User: The target is an RNA methyltransferase from Tetraodon nigroviridis: LDQVLHLQAGDAGVVRLFSRVYQSLTPGGLFILQAQPWSRYNRSKRASETTFRHFRKVRLKPDQFTSYLTESVGFSSYRLLTHTGRKPARTGKQRPVYLFYKGPAHRK

The starting design is a 72-residue minibinder: MLVLAVIIITDGKIYRIRIVRKDDPNGFVEIILEEIRPDGSPNPIFVERAPEESEEELIKIAEKILKRIEKQ

The two are predicted to dock like this:
């Protein structure tokens, strides 16, 4: 699960993962990210000493992924995909799915 | 030749869709879904042939693949 990986590796691990994703994409490539709500993080925080330590230190929260990926990593834009199910989910446990665009390479 | 790569991270798994143009006189592309193992090695799941389409159609294909992954 995304929250389990985040808590095991800490913010530094997620930052490395996002950078490696960006670098591995073709120009014009797409990154589709399913985020977990913060409540899933809270429920998973006590899986180990490591996850609890990282949970207390998380600064890159799921609601900040879009700004981080566009402003720091370098994706050109993103949009929310609202079509992962047939019906809109109206609970507070939504798992948003984002589509990030890597821009074309030829600007250089 | 590789035309487009899509990376999907969901439920702690990483998937890659590669869209590859072959020397195909009909303009078909191969759409290859792979799971990326923790060691970085790809594990092919399926290959599908399709007409080359606009970006919007390719996004629809990725959404369909995401839904299939979620059912597992």
């Amino acid at each position: 699960l995304d929250q389990v990986l985040h808590l095991q590796a800490g913010d530094a691990g997620v930052v490395r993962l996002f950078s490696r994703v960006y670098q591995s994409l073709t120009p014009g490539g797409l990154f589709i990210l399913q985020a977990q709500p913060w409540s899933r993080y809270n429920r998973s925080k006590r899986a180990s000493e490591t996850t609890f330590r990282h949970f207390r230190k998380v600064r890159l929260k799921p609601d900040q992924f879009t700004s981080y990926l566009t402003e720091s990593v370098g994706f050109s834009s993103y949009r929310l995909l609202t079509h992962t199910g047939r019906k809109p989910a109206r609970t507070g446990k939504q798992r948003p799915v984002y589509l990030f665009y890597k821009g074309p390479a030829h600007r250089k | 030749m590789l035309v487009l790569a899509v990376i999907i991270i969901t439920d702690g798994k990483i998937y890659r869709i590669r869209i590859v143009r072959k020397d195909d006189p009909n303009g078909f592309v191969e759409i290859i879904l792979e799971e990326i193992r923790p060691d970085g090695s790809p594990n092919p799941i399926f290959v599908e042939r399709a007409p080359e389409e606009s970006e919007e159609e390719l996004i629809k294909i990725a959404e369909k693949i995401l839904k299939r992954i979620e059912k597992q």

Where do they meet?

Advisor: The binder's first strand pairs with the target strand running from Leu30 to Gln34, its side chains reaching target Leu17, Val21 and Leu25. The binder's helix lies against target Val97 and Leu99. All structures and effects on binding here come from computation, not experiment. Each mutant is built on and compared with the reference, the best design so far.

User: What does L4A+I7V do?

Advisor: Binder Leu4 grazes the target loop around Gly28, while Ile7 rests on target Val21, Leu25 and Phe31. Predicted affinity is about unchanged, so the reference stays. Val7 keeps those contacts, and Ala4 makes backbone hydrogen bonds with target Ser24 and Thr26. This trimming seems tolerated.

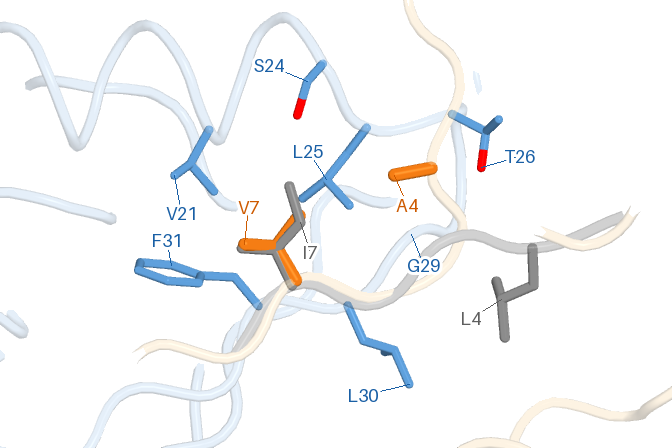
L4A+I7V near target Val21, Thr26 and Phe31, with old side chains gray, new ones orange and target residues blue. Only one of the repeated predictions is pictured each time, with dashes for its possible hydrogen bonds; the text follows the consensus of the predictions, so the two can differ.

User: And E55D+I59L, in the helix?

Advisor: Binder Glu55 skims target Leu30 and Tyr101, and Ile59 sits on target Leu99. The mutant scores about level and is set aside. Asp55 has no lasting contact and Leu59 only light ones, suggesting some latitude here.

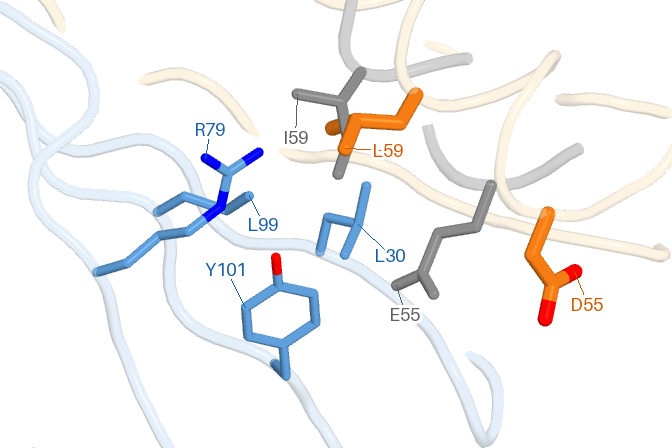
E55D+I59L beside target Leu30, Arg79, Leu99 and Tyr101.

User: What about I9L+T10F?

Advisor: Binder Ile9 meets target Leu17, Phe31 and Leu33, and Thr10 hydrogen-bonds to target Gln34. The pair is expected to enhance affinity and becomes the reference. Leu9 keeps the same partners, while Phe10 gives up the hydrogen bond and lies against target Gln34 and Thr84. The ring's broader surface may help, though either change could be responsible.

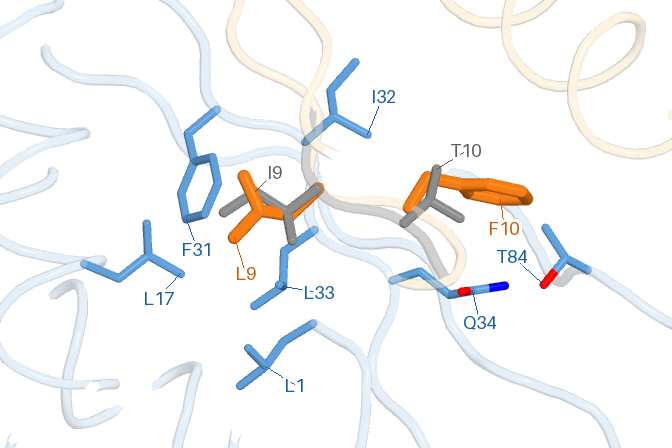
I9L+T10F among target Leu17, Phe31, Gln34 and Thr84.

User: How does G12P+I59Y fare?

Advisor: Binder Gly12, in a loop, brushes target Asp2 and Leu5; Ile59 contacts target Leu99. The mutant comes out far behind in the prediction. It cannot be placed reliably on the target, so its contacts are unknown. Proline might strain the loop, or tyrosine crowd the interface.

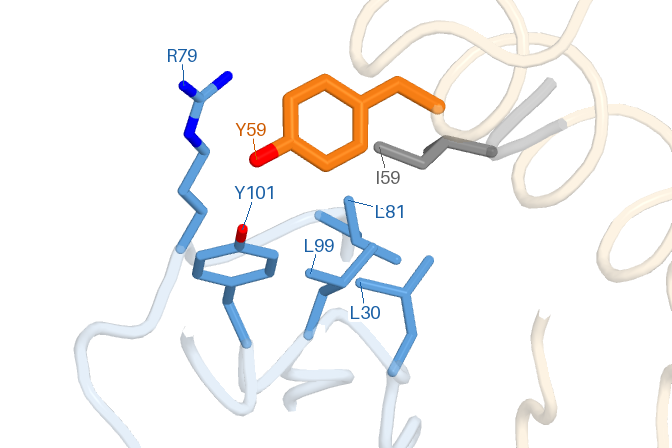
I59Y with target Leu30, Arg79 and Leu99.

User: What happens with A5E+K64R?

Advisor: Binder Ala5 bonds through its backbone to target Thr26 and Leu30; Lys64 has no stable target partner. This mutant is predicted to bind more tightly and is carried forward. Glu5 leans on target Leu25 and hydrogen-bonds to the Thr26 backbone, and binder Lys67 gains a bond to target Thr82. Arg64 stays unengaged, making Glu5 the likelier contributor, though neither is tested alone.

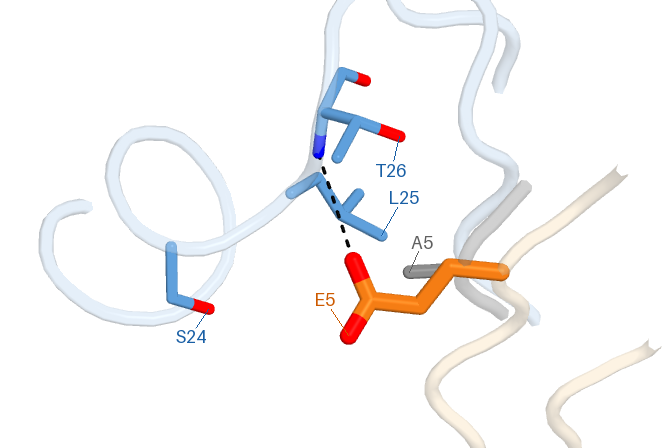
A5E beside target Ser24, Leu25 and Thr26.

User: And L2E+E63M?

Advisor: Binder Leu2 grazes target Thr26, and Glu63 lies against target Leu81 and Thr82. The pair is expected to reduce affinity. Met63 contacts target Leu81 and Val97, while binder Lys67 loses its hydrogen bonds to target Thr82 and His83. Glu63 may help organize that polar cluster.

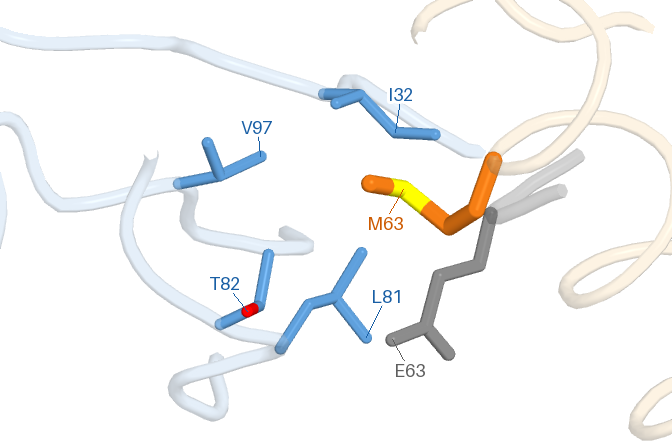
E63M near target Leu81, Thr82 and Val97.

User: What of I32V+L58A?

Advisor: Neither the binder's own Ile32 nor its Leu58 steadily touches the target. The mutant is inferior by the score. The replacements also stay clear, yet binder Glu56 loses its salt bridge to target Arg79, and Leu9 leaves target Leu17. Smaller side chains perhaps loosen the fold supporting the interface.

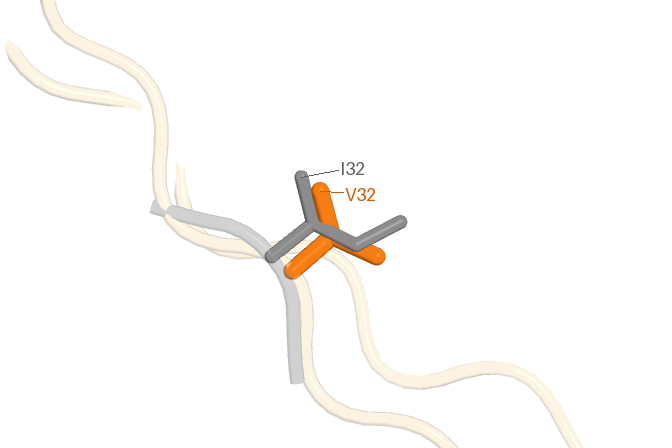
I32V in the binder, with no target residue close enough to draw.

User: How about I7K+L66M?

Advisor: Binder Ile7 nestles among target Val21, Leu25 and Phe31; Leu66 lightly meets target Ile32 and Val97. The mutant is predicted to bind far more weakly. Lys7 hydrogen-bonds to target Ser24 but loses Phe31, while Met66 sits more firmly on its partners. A charge in a hydrophobic patch is the probable cost.

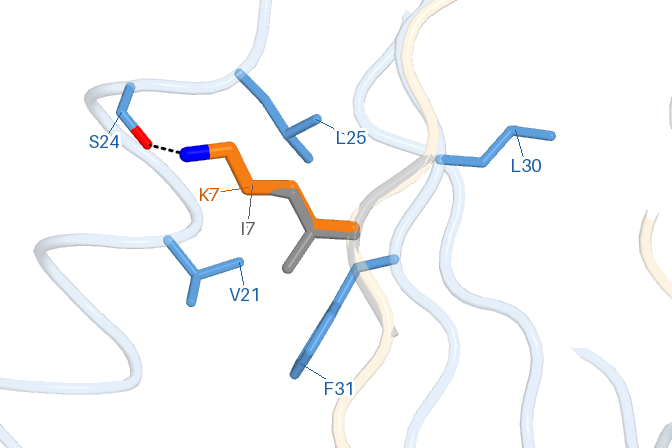
I7K among target Val21, Ser24, Leu25 and Phe31.

User: What does L4M+E5W give?

Advisor: Binder Leu4 rests on target Leu30, and Glu5 engages target Leu25 and Thr26. These changes are expected to reduce affinity sharply. Met4 only skims the target loop, and Trp5 lies on target Ser24 without the Thr26 bond. Both lost contacts could matter.

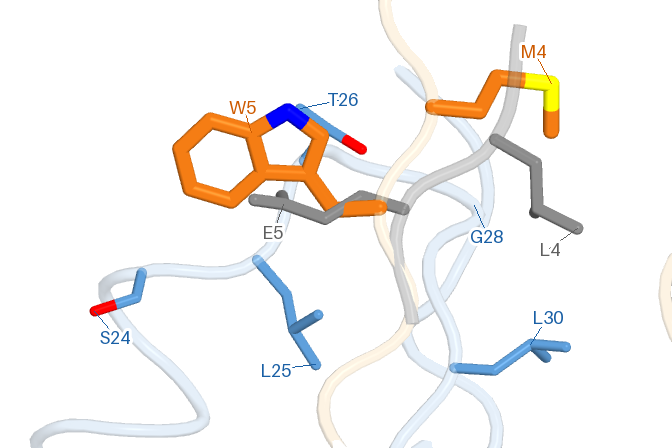
L4M+E5W near target Ser24, Thr26 and Leu30.

User: And I8L+I19F?

Advisor: Binder Ile8 touches target Ile32; Ile19, on the second strand, has no regular target contact. The mutant comes out ahead in the prediction and becomes the reference. Leu8 still touches target Ile32 and Phe19 gains no partner, so the contacts do not explain the gain.

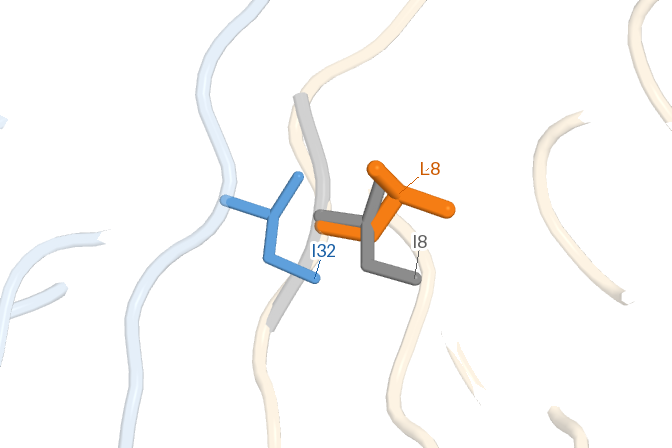
I8L beside target Ile32.

User: What about L2I+F10K?

Advisor: Binder Leu2 brushes target Thr26, and Phe10 covers target Gln34 and Thr84. The mutant is predicted to bind more weakly. Neither new residue holds a contact, the binder shifts, and Leu9 loses its backbone pairing with target Ile32 and Gln34. The ring may help seat this end of the strand.

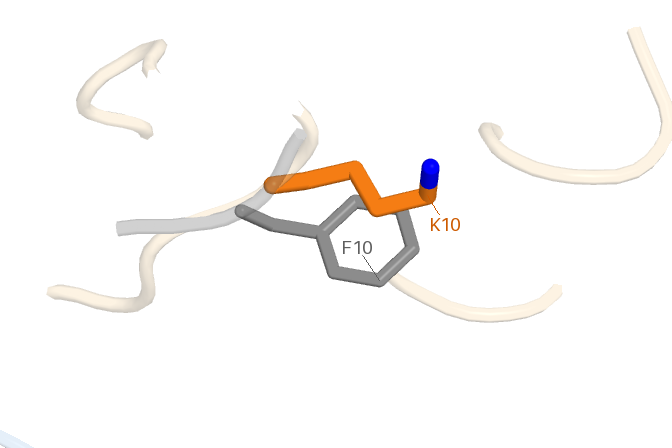
F10K, with the old binder laid onto the new pose and no target residue near enough to draw.

User: How does L8Q+F10I compare?

Advisor: Binder Leu8 contacts target Ile32, and Phe10 target Gln34 and Thr84. The prediction is roughly a tie, leaving the reference in place. Gln8 keeps its partner, Ile10 has none, and the binder shifts again. New contacts, Leu9 with target Val21 and Ile14 with target Leu17, may compensate, so the ring appears replaceable.

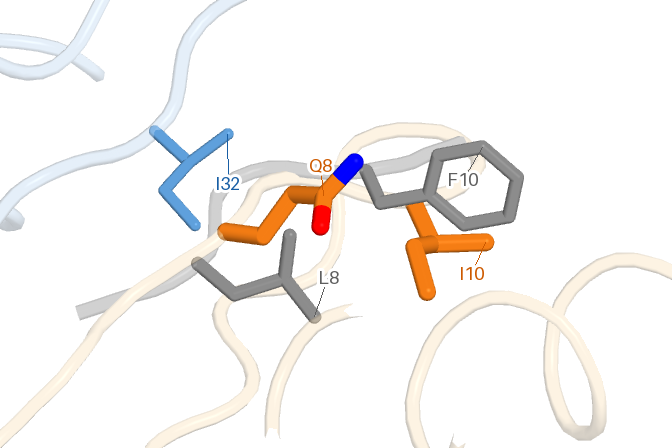
L8Q+F10I near target Ile32, with the old binder laid onto the new pose.

User: And L9T+I59V?

Advisor: Binder Leu9 sits among target Leu17, Phe31 and Leu33, and Ile59 on target Leu30 and Leu99. Expected affinity hardly moves, and the reference stands. In a shifted pose, Thr9 keeps only target Leu17 and Val59 makes glancing contacts. Binder Ile14 reaches target Leu17 and Arg20, possibly offsetting the losses.

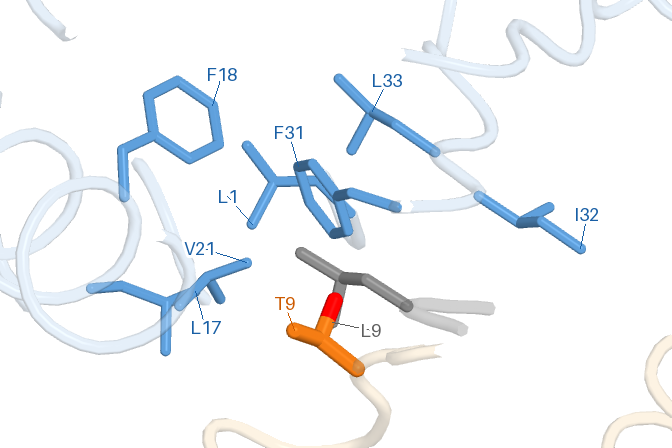
L9T among target Leu17, Phe31 and Leu33.

User: What happens with L9I+E63D?

Advisor: Binder Leu9 occupies that same patch, and Glu63 touches target Leu81 and hydrogen-bonds to Thr82. The mutant comes out behind in the prediction. Ile9 finds hydrophobic partners but loses its backbone pairing, and Asp63 merely grazes target Ile32. Aspartate may be too short to reach target Thr82.

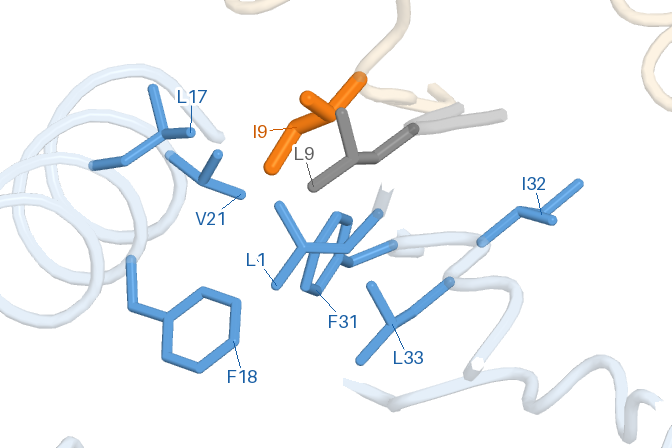
L9I among target Leu17, Phe18, Val21 and Phe31.

User: What of L66Y+E70D?

Advisor: Binder Leu66 rests on target Val97; Glu70 contacts target Thr84 and bonds to the Gly85 backbone. This mutant is far inferior by the score. Tyr66 spreads over target Ile32, Leu81, Thr82 and Val97, but Asp70 loses both partners and binder Glu63 leaves target Thr82. Tyrosine's bulk and aspartate's short reach plausibly disrupt the helix's polar contacts.

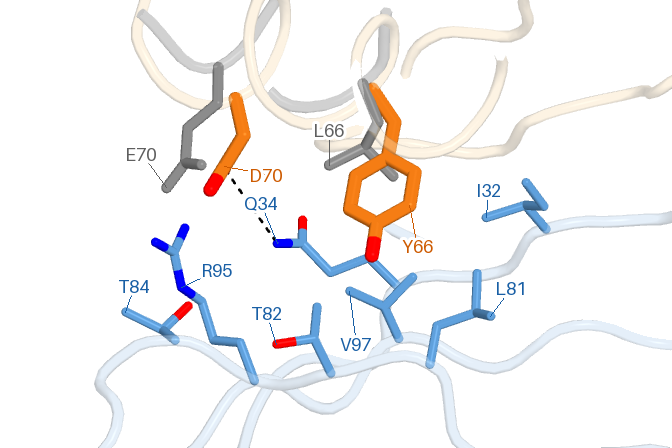
L66Y+E70D near target Ile32, Thr82, Thr84 and Val97.

User: How about E5D+L9V?

Advisor: Binder Glu5 engages target Leu25 and Thr26; Leu9 meets target Leu17, Phe31 and Leu33. The mutant is predicted to bind much more weakly. Asp5 preserves its contacts, but Val9 loses target Leu33 and its backbone pairing, and binder Phe10 disengages. Fraying here may contribute, although Thr9 shows similar losses without a penalty, so the explanation is incomplete.

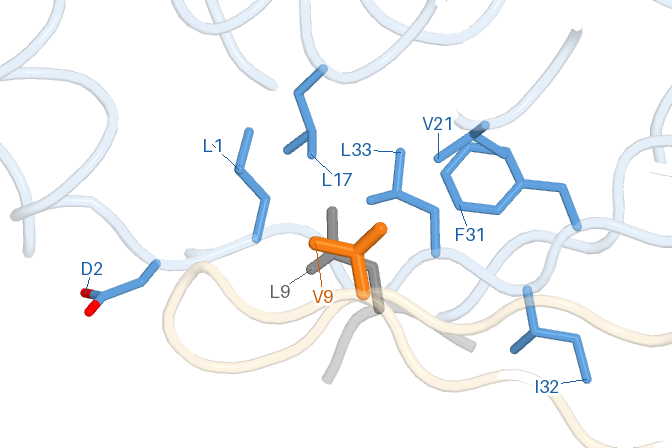
L9V near target Leu17, Phe31 and Leu33.

User: And L4Y+E70I?

Advisor: Binder Leu4 touches target Leu30, and Glu70 target Thr84 and Gly85. The pair is expected to reduce affinity greatly. Tyr4 bonds to the target Gly28 backbone, while Ile70 lies on target Thr82 and Thr84 without the Gly85 bond. The binder shifts, separating Ile59 from target Leu99 and Glu63 from target Thr82, which probably outweighs the new contacts.

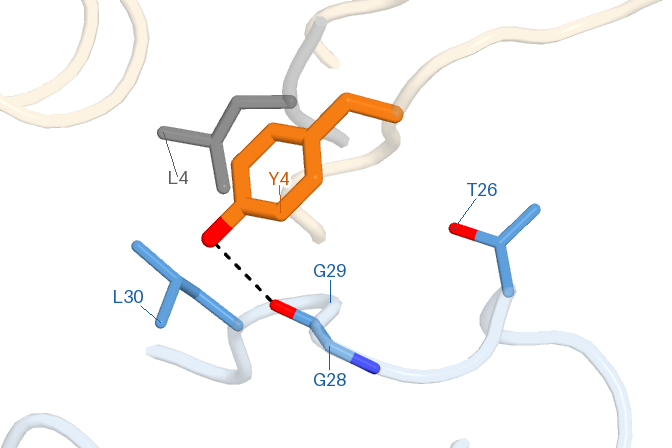
L4Y beside target Gly28, Gly29 and Leu30.

User: Which design is best overall?

Advisor: The one carrying A5E+I8L+I9L+T10F+I19F+K64R, which is far superior to the start by the score and has a confidently modelled interface: MLVLEVILLFDGKIYRIRFVRKDDPNGFVEIILEEIRPDGSPNPIFVERAPEESEEELIKIAERILKRIEKQ

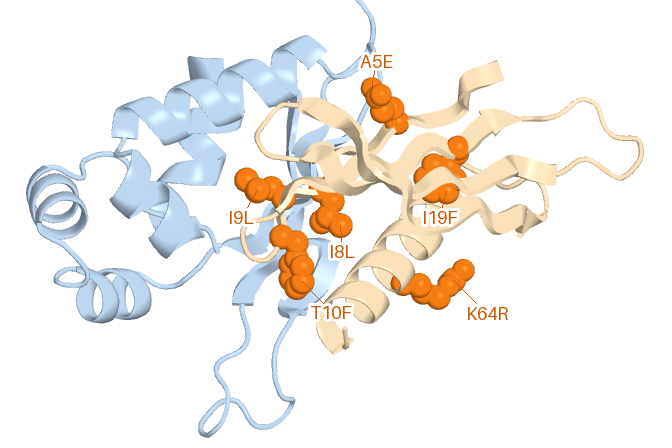
The final complex, target pale blue and binder pale orange, with side chains that differ from the start as orange spheres.

User: What does this target want from a binder?

Advisor: The predictions favor a strand paired with target Leu30, Ile32 and Gln34 through binder positions 5, 7 and 9. They favor glutamate at 5 beside target Thr26, isoleucine or valine at 7 against target Val21 and Phe31, and leucine at 9 with phenylalanine at 10, although shifted poses can score comparably.

On the binder's helix, they favor moderate aliphatic side chains at 59 and 66, facing target Leu99 and Val97, and the long polar Glu63, Lys67 and Glu70 bonding along target Thr82 to Gly85.

Because the changes come in pairs, individual blame is uncertain. Still, the predictions argue against a charge at 7, large aromatics at 4, 5, 59 or 66, shortened or nonpolar replacements at 63 and 70, and trimming residues that may support the binder's fold.